Client: The target is the Bacillales nucleotidyl transferase AbiEii toxin, of a type IV toxin-antitoxin system, and the binder is a nanobody. How does the starting design sit?

Target sequence: MGCNMRLNHLPGLTKPLLITAESLNRAEQVWLLGGSCSLLLQGVKLEKAPRDIDIYADAGGISKLHRELNFWAAVTPHLDEEGMYKSVLSHYAIEGYPVELVGGFSVTSHDSAYHVEVEHLLYDWAPENRIQDVSFRLMPLSHELVFNVLRDREDRYKAIADVIWQQPENHAELLKMILSRNNWSQSHLSIIHRLTGITL

Starting nanobody: EVQLVESGGGLVQAGGSLRLFCAASGFTVSSSSIAWLRQAPGKRREWVALISSKGTIYYADSVKDRFTISRDNAKNTVSLQMNSLKPEDTAIYFCARLQPGDDHLWGQGTQVTVSS

The predicted pose of the binder on its target:
């Protein structure tokens, strides 16, 4: 089942996104489209159009995914640890757009620690999207909610929660699994509960 | 406040040189990945140069051997030395701090115009 999102919502990103997705699909590795592109395709209202393409995978899949994007590489995969973020990070320029590949993503914010498990947890919950016969999966909204709470992006996490609230039963189980598998401060848990009504 | 401010743009004759600066406040450039991109009228935004958090440097083929990116930790700036400028280098030049999760920080851009 594909998304009904119209391409006119991403007019400058369609070609770079298709090239990226077609290339990554050849790696036969699990990956997800995240960030503002994923949010827009899932009906989240954003104030600014996406300026880049964000790809997530587990660290173990990065070498094969990179191999398919190497032609466009600006920065090859390397361990990056800055501020609240840790990942195996790489950057590409595809049709003039920045594309980043983020492997083994971890986020630490105050007393909360979140390790993103793409293959082991998120992928089976990830909605499928199709553009011009190219299929890929989107980072689930439960992930995007907690990630944007951790980085204090109130504009984003409120907009994400509005979509979740329309059908909370579609998101509740994954959200509980993300919360139970990671460490969360009481203040972050309170924000998540207030936004979603979902009790741990 | 965390921000990037570009400077050093202007009008220059073909064959000339300019030096662009990207000044950071609220974070240090020494442990950051900083990129220069450019956008000419009616064209797609393109990568120009990047210096990674580990000091690895990349250049687009079109500017390789003419442009030099460098980091000045004491001044907390990243600069782009542009030599042998061509009319095709005319664009708005942006610097950006790159981070995972589309947490990128962008400057407002500085105009470079290369006349024949």
């Amino acid at each position: 089942m594909g998304c009904n999102m119209r391409l006119n919502h991403l007019p400058g990103l369609t070609k770079p996104l298709l090239i990226t997705a077609e290339s990554l699909n050849r790696a036969e590795q699990v990956w997800l489209l995240g960030g503002s592109c994923s949010l827009l395709l899932q009906g989240v209202k954003l104030e600014k159009a996406p300026r880049d393409i964000d790809i997530y995978a587990d660290a173990g899949g990065i070498s094969k995914l990179h191999r398919e994007l190497n032609f466009w590489a600006a920065v090859t995969p390397h361990l990056d640890e800055e501020g609240m973020y840790k990942s195996v990070l790489s950057h590409y320029a595809i049709e003039g757009y920045p594309v980043e590949l983020v492997g083994g993503f971890s986020v630490t914010s105050h007393d909360s620690a979140y390790h993103v498990e793409v293959e082991h947890l998120l992928y089976d919950w990830a909605p499928e999207n199709r553009i011009q016969d190219v299929s890929f999966r989107l980072m689930p909204l439960s992930h995007e909610l907690v990630f944007n709470v951790l980085r204090d992006r109130e504009d984003r996490y409120k907009a994400i929660a509005d979509v979740i609230w329309q059908q909370p039963e579609n998101h509740a189980e994954l959200l509980k699994m993300i919360l139970s598998r990671n460490n969360w401060s009481q203040s972050h848990l309170s924000i998540i509960h207030r936004l979603t009504g979902i009790t741990l | 406040e965390v921000q990037l401010v570009e400077s050093g743009g202007g009008l220059v004759q073909a064959g000339g040189s300019l030096r662009l600066f990207c000044a950071a406040s609220g974070f240090t450039v020494s442990s950051s990945s900083i990129a220069w991109l450019r956008q000419a009228p009616g064209k797609r935004r393109e990568w120009v140069a990047l210096i990674s958090s580990k000091g690895t440097i990349y250049y687009a083929d079109s500017v390789k051997d003419r442009f030099t990116i460098s980091r000045d930790n004491a001044k907390n700036t990243v600069s782009l030395q542009m030599n042998s400028l061509k009319p095709e280098d005319t664009a708005i030049y942006f610097c950006a701090r790159l981070q995972p999760g589309d947490d990128h920080l962008w400057g407002q851009g500085t105009q470079v115009t290369v006349s024949s």

Consultant: All structures and binding outcomes here are predictions from modeled complexes, not measurements. Numbering is sequential along each chain, rather than by an antibody scheme.

The binder lies across the target's strands and neighboring loops. In CDR1 and CDR2, S32 and S53 hydrogen-bond to target E82 and D80, while L50 and Y58 rest against target V75. In CDR3, P100 nestles against target Y85, V102 and F105, and D102 and D103 form salt bridges with target R151.

Client: The first round combines K54Q and Y58F in the binder's CDR2. What happens?

Consultant: The pair is computed to be favorable and becomes the best design so far. Position 54 only grazes the target with either residue. Y58 lay against target A74 and V75 and hydrogen-bonded to the T76 backbone; F58, lacking the hydroxyl, lies against V75, T76 and H78. Binder S33 also gains a hydrogen bond to target D80. The ring may sit better this way, but neither replacement can be credited alone.

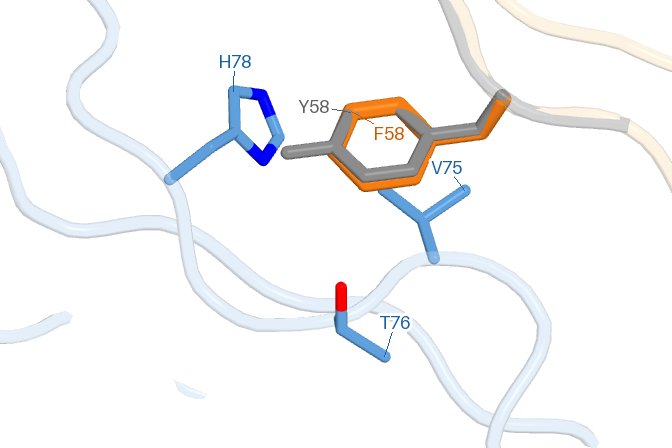
Y58F beside target V75, T76 and H78, with the old side chain gray, the new one orange and target residues blue. Throughout, dashed lines are the polar contacts of just the one model drawn; some don't hold up in repeat predictions, and the text doesn't count them.

Client: What about R97S, at the start of CDR3?

Consultant: It is computed to be strongly unfavorable and is dropped. R97 only brushed target E82, and serine makes no lasting contact. Yet binder S32 and S33 lose their hydrogen bonds to target E82 and D80, and new salt bridges elsewhere don't compensate. The arginine may help hold the binder against this acidic stretch.

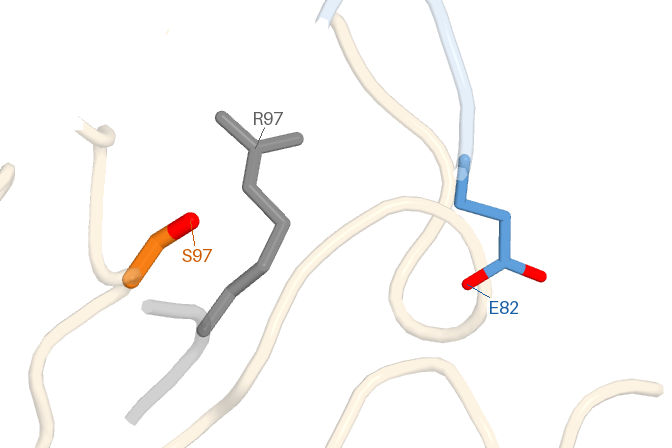
R97S with target E82.

Client: And F58M in CDR2?

Consultant: That is also computed to be very unfavorable, so F58 stays. The ring covered target V75, T76 and H78, whereas methionine settles against A74, and binder W47 loses contact with target H91. A flat aromatic face seems to suit this surface better than a flexible hydrophobic chain.

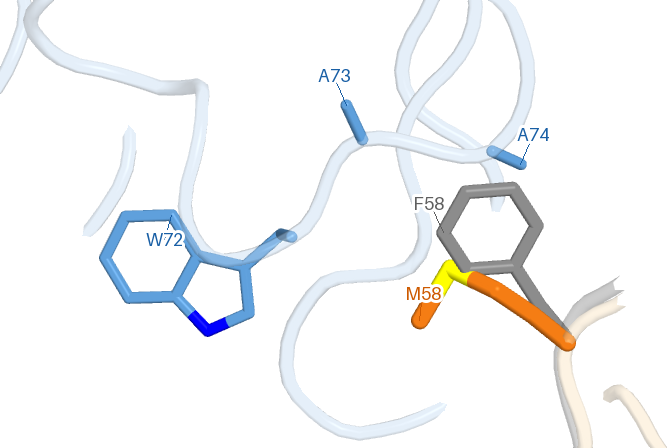
F58M near target W72, A73 and A74.

Client: How does the charge reversal D102K fare in CDR3?

Consultant: The reversal is computed to be highly unfavorable and is discarded. The aspartate hydrogen-bonded to target S36 and formed salt bridges with R151 and R156, despite lying near the acidic D52 and D54. With lysine, no reliable pose emerges, so its contacts are unknown. Repulsion from the arginines could outweigh any attraction to the aspartates.

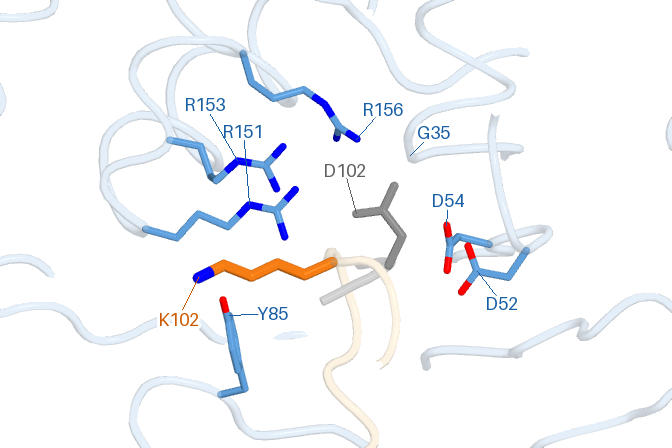
D102K laid onto the earlier pose, among target residues including D52, D54, R151 and R156.

Client: And its neighbor, with D103Y?

Consultant: Tyrosine is computed to be markedly unfavorable, so the binder keeps D103. That aspartate hydrogen-bonded to target Y85, while the variant cannot be placed with confidence. Added bulk or lost negative charge could be responsible.

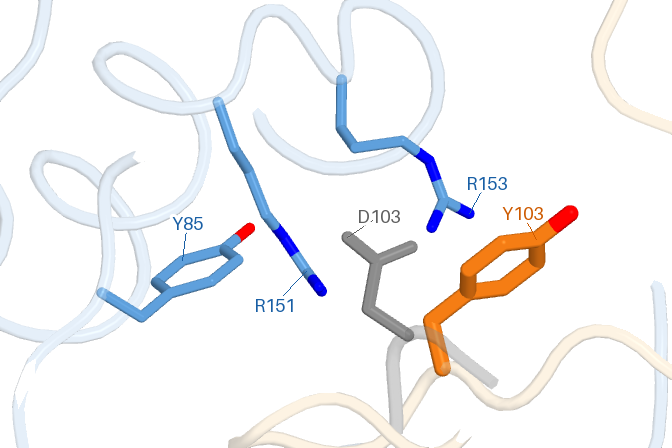
D103Y with target Y85, R151 and R153.

Client: What does S33Y do in CDR1?

Consultant: It is computed to be unfavorable by a wide margin and is set aside. S33 hydrogen-bonded to target D80 and, through its backbone, to E82. The variant's pose is too uncertain to read. Tyrosine keeps a hydroxyl, but probably cannot fit where serine approaches so closely.

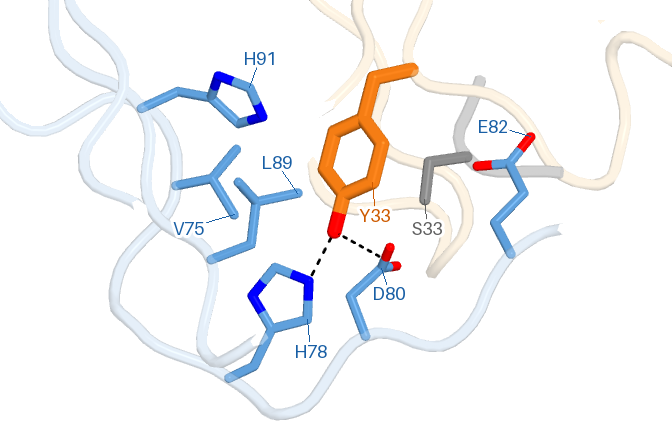
S33Y among target residues including H78, D80, E82 and H91.

Client: Suppose the binder takes S32N and S53F together?

Consultant: This round is computed to be about neutral, and neither replacement is kept. S32 hydrogen-bonded to target E82, which N32 hardly reaches. S53 bonded to target D80 and the E81 backbone, whereas F53 leans on H78. The whole binder shifts: S33 loses its hydrogen bonds, while W47 gains contact with target A93 and P98. New packing may offset the lost bonds, though the two replacements can't be judged separately.

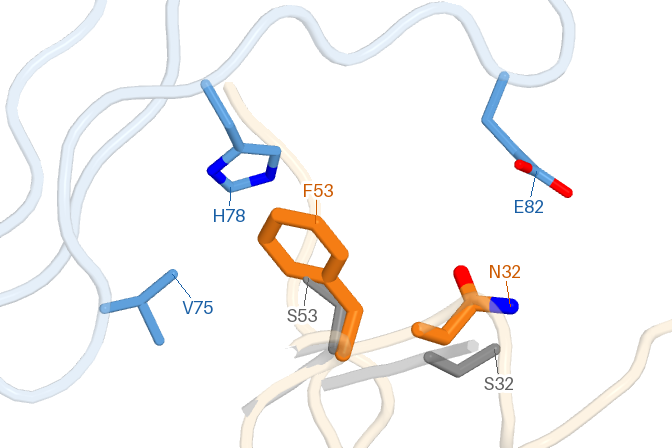
S53F and S32N with target V75, H78 and E82.

Client: What comes of S52R in CDR2?

Consultant: It is computed to be unfavorable and isn't adopted. S52 only skimmed target H78 and D80; arginine hydrogen-bonds to H78 and forms a salt bridge with D80. However, binder S33 and S53 lose their bonds to D80, and S33 takes over from S32 in bonding to target E82. The new salt bridge apparently costs more than it brings by displacing the serines.

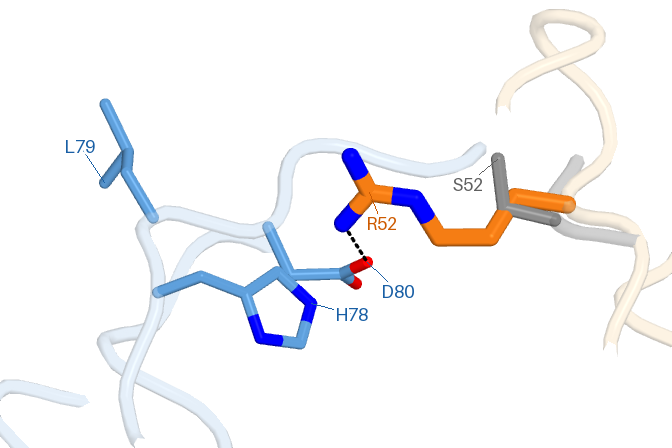
S52R beside target H78, L79 and D80.

Client: How about P100R in CDR3?

Consultant: Arginine there is computed to be strongly unfavorable, so proline remains. P100 fitted against target Y85, V102 and F105, and the variant has no dependable pose. A long, charged chain probably suits that largely hydrophobic patch poorly, and proline's rigidity may also shape the loop.

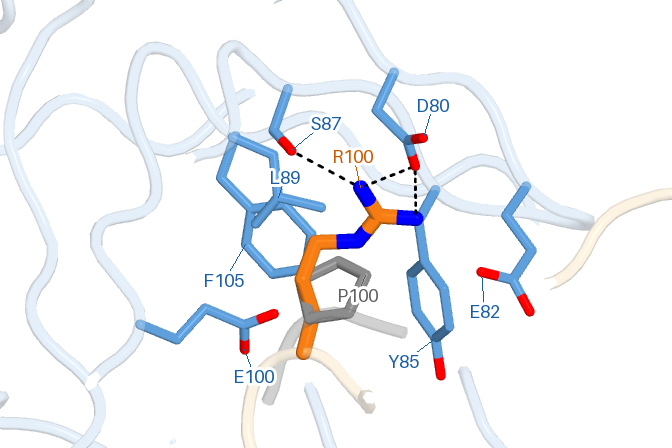
P100R among target residues including Y85, L89, E100 and F105.

Client: And S31I in CDR1?

Consultant: The effect is computed to be essentially neutral, and S31 stays. Serine and isoleucine both have only glancing contact with target E81 and E82, so the added hydrophobic surface seems to have little to pack against.

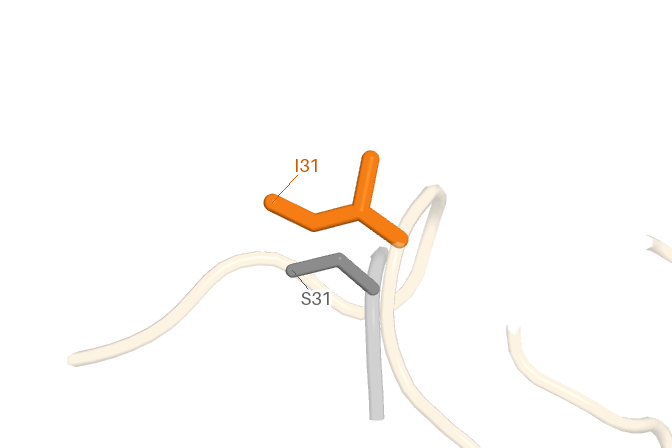
S31I, with no target residue close enough to be drawn.

Client: What does Q99R do in CDR3?

Consultant: This replacement is computed to be strongly favorable and joins the best design so far. Glutamine lay against target E82 and Y85. Arginine preserves that packing and adds a salt bridge with E82. The gain plausibly comes from supplying a complementary charge without displacing the neighboring bonds.

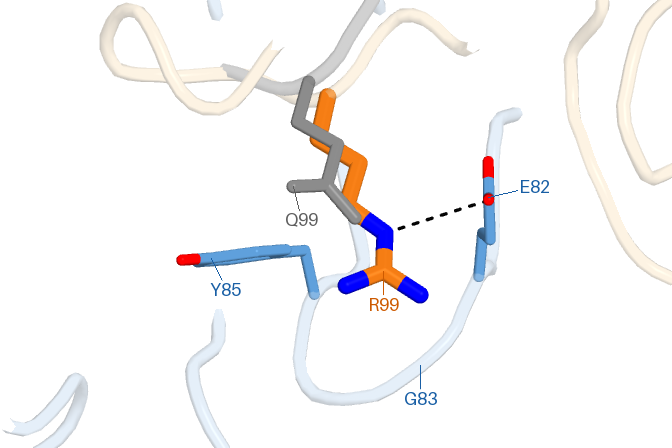
Q99R with target E82, G83 and Y85.

Client: On that design, what about the binder's S31G?

Consultant: It is computed to be neutral, or nearly so, and is left out. Glycine, like serine, scarcely meets target E81 and E82. Together with the isoleucine result, this suggests the side chain matters little here.

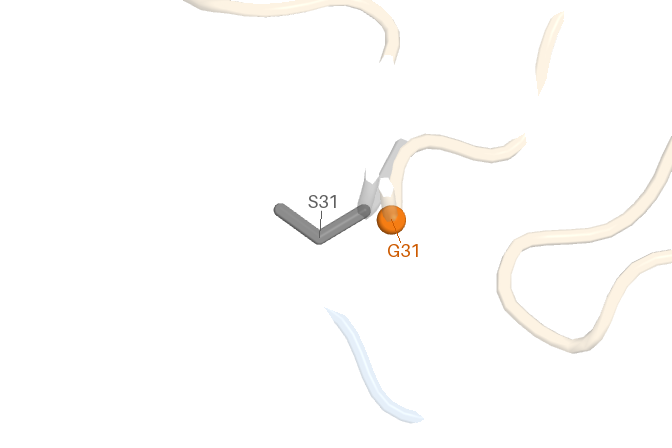
S31G, with no target residue near enough to be shown.

Client: And L98V in CDR3?

Consultant: Valine is computed to be favorable and is carried forward. In the preceding design, leucine only lightly touched target E82 and H91. Valine sits against H91, and binder P100 gains contact with target L89. The shorter, branched side chain may let the loop settle more snugly.

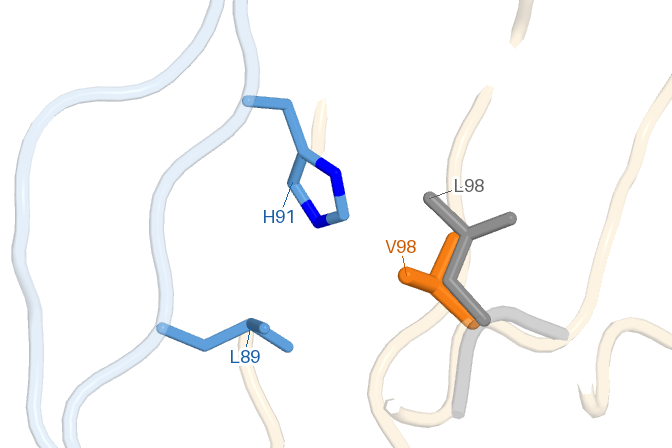
L98V beside target L89 and H91.

Client: What happens with S53T in CDR2 plus P100M in CDR3?

Consultant: Together they are computed to be very unfavorable, and both are dropped. S53 hydrogen-bonded to target D80 and the E81 backbone, and binder P100 packed against target Y85, L89, V102 and F105. No trustworthy pose shows what replaces those contacts. Losing proline would fit the P100R result, but threonine's extra methyl could also interfere, so the cause is unresolved.

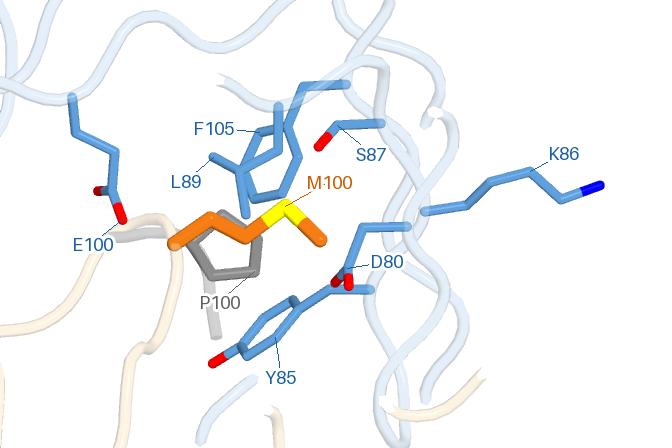
P100M among target residues including Y85, L89, E100 and F105.

Client: And the binder's S53H on its own?

Consultant: Histidine is computed to be highly unfavorable, so serine is retained. It rests against target D80 and E81 without serine's hydrogen bonds. Binder S33 also loses its backbone bond to target E82, and W47 its contact with target V75. These bonds probably matter in this pose; phenylalanine was tolerated here only alongside S32N and with a shifted binder.

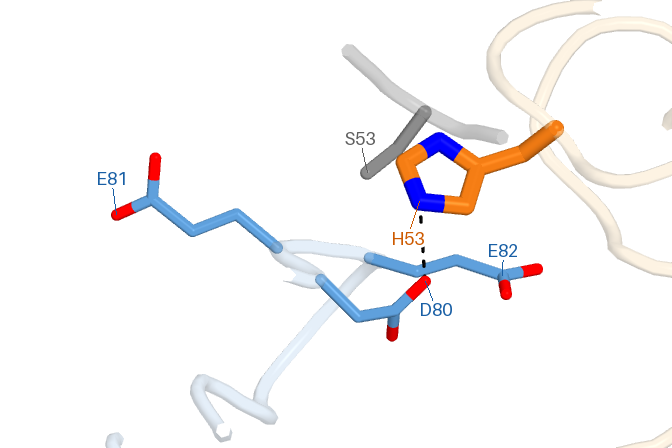
S53H with target D80, E81 and E82.

Client: Which design is best overall?

Consultant: The one carrying K54Q, Y58F, L98V and Q99R. It has a confidently modeled interface and is computed to be much more favorable than the start.

Final nanobody: EVQLVESGGGLVQAGGSLRLFCAASGFTVSSSSIAWLRQAPGKRREWVALISSQGTIFYADSVKDRFTISRDNAKNTVSLQMNSLKPEDTAIYFCARVRPGDDHLWGQGTQVTVSS

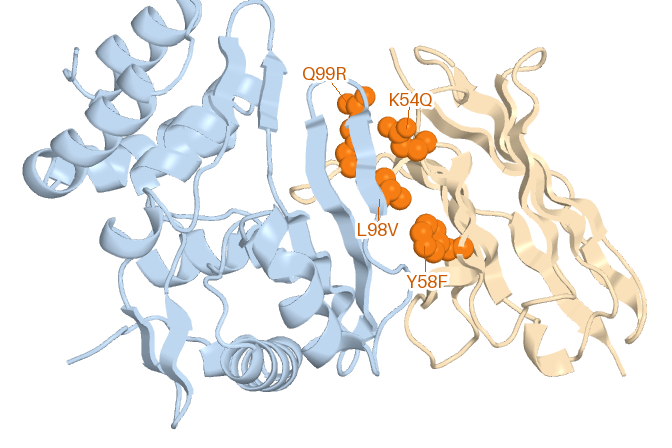
The final complex, with the target pale blue, the binder pale orange and the side chains that differ from the start as orange spheres.

Client: So what does this target want from a binder?

Consultant: The predictions favor meeting the target's acidic D80 to E82 stretch with small hydrogen-bonding side chains and well-placed positive charge. That means serines at binder positions 32, 33 and 53, and arginines at 97 and 99, which both form salt bridges with target E82 in the final model.

For packing, they favor an aromatic ring at binder 58 over target V75, T76 and H78, a compact valine at 98 against target H91, and proline at 100 against target Y85, L89, V102 and F105. Binder W47 and L50 add contact around target V75, and the G101 backbone bonds to target E100 and R151. Aspartates are best kept at binder 102 and 103. D103 bonds to target Y85, but D102's salt bridges are absent from the final model, so its role is less certain.

Binder position 31 appears tolerant. The predictions argue against bulk at 33, histidine at 53, methionine at 58, serine at 97, tyrosine at 103, and positive charge at 52, 100 or 102. Even beside acidic target residues, an arginine seems to help only when it leaves the surrounding hydrogen bonds intact.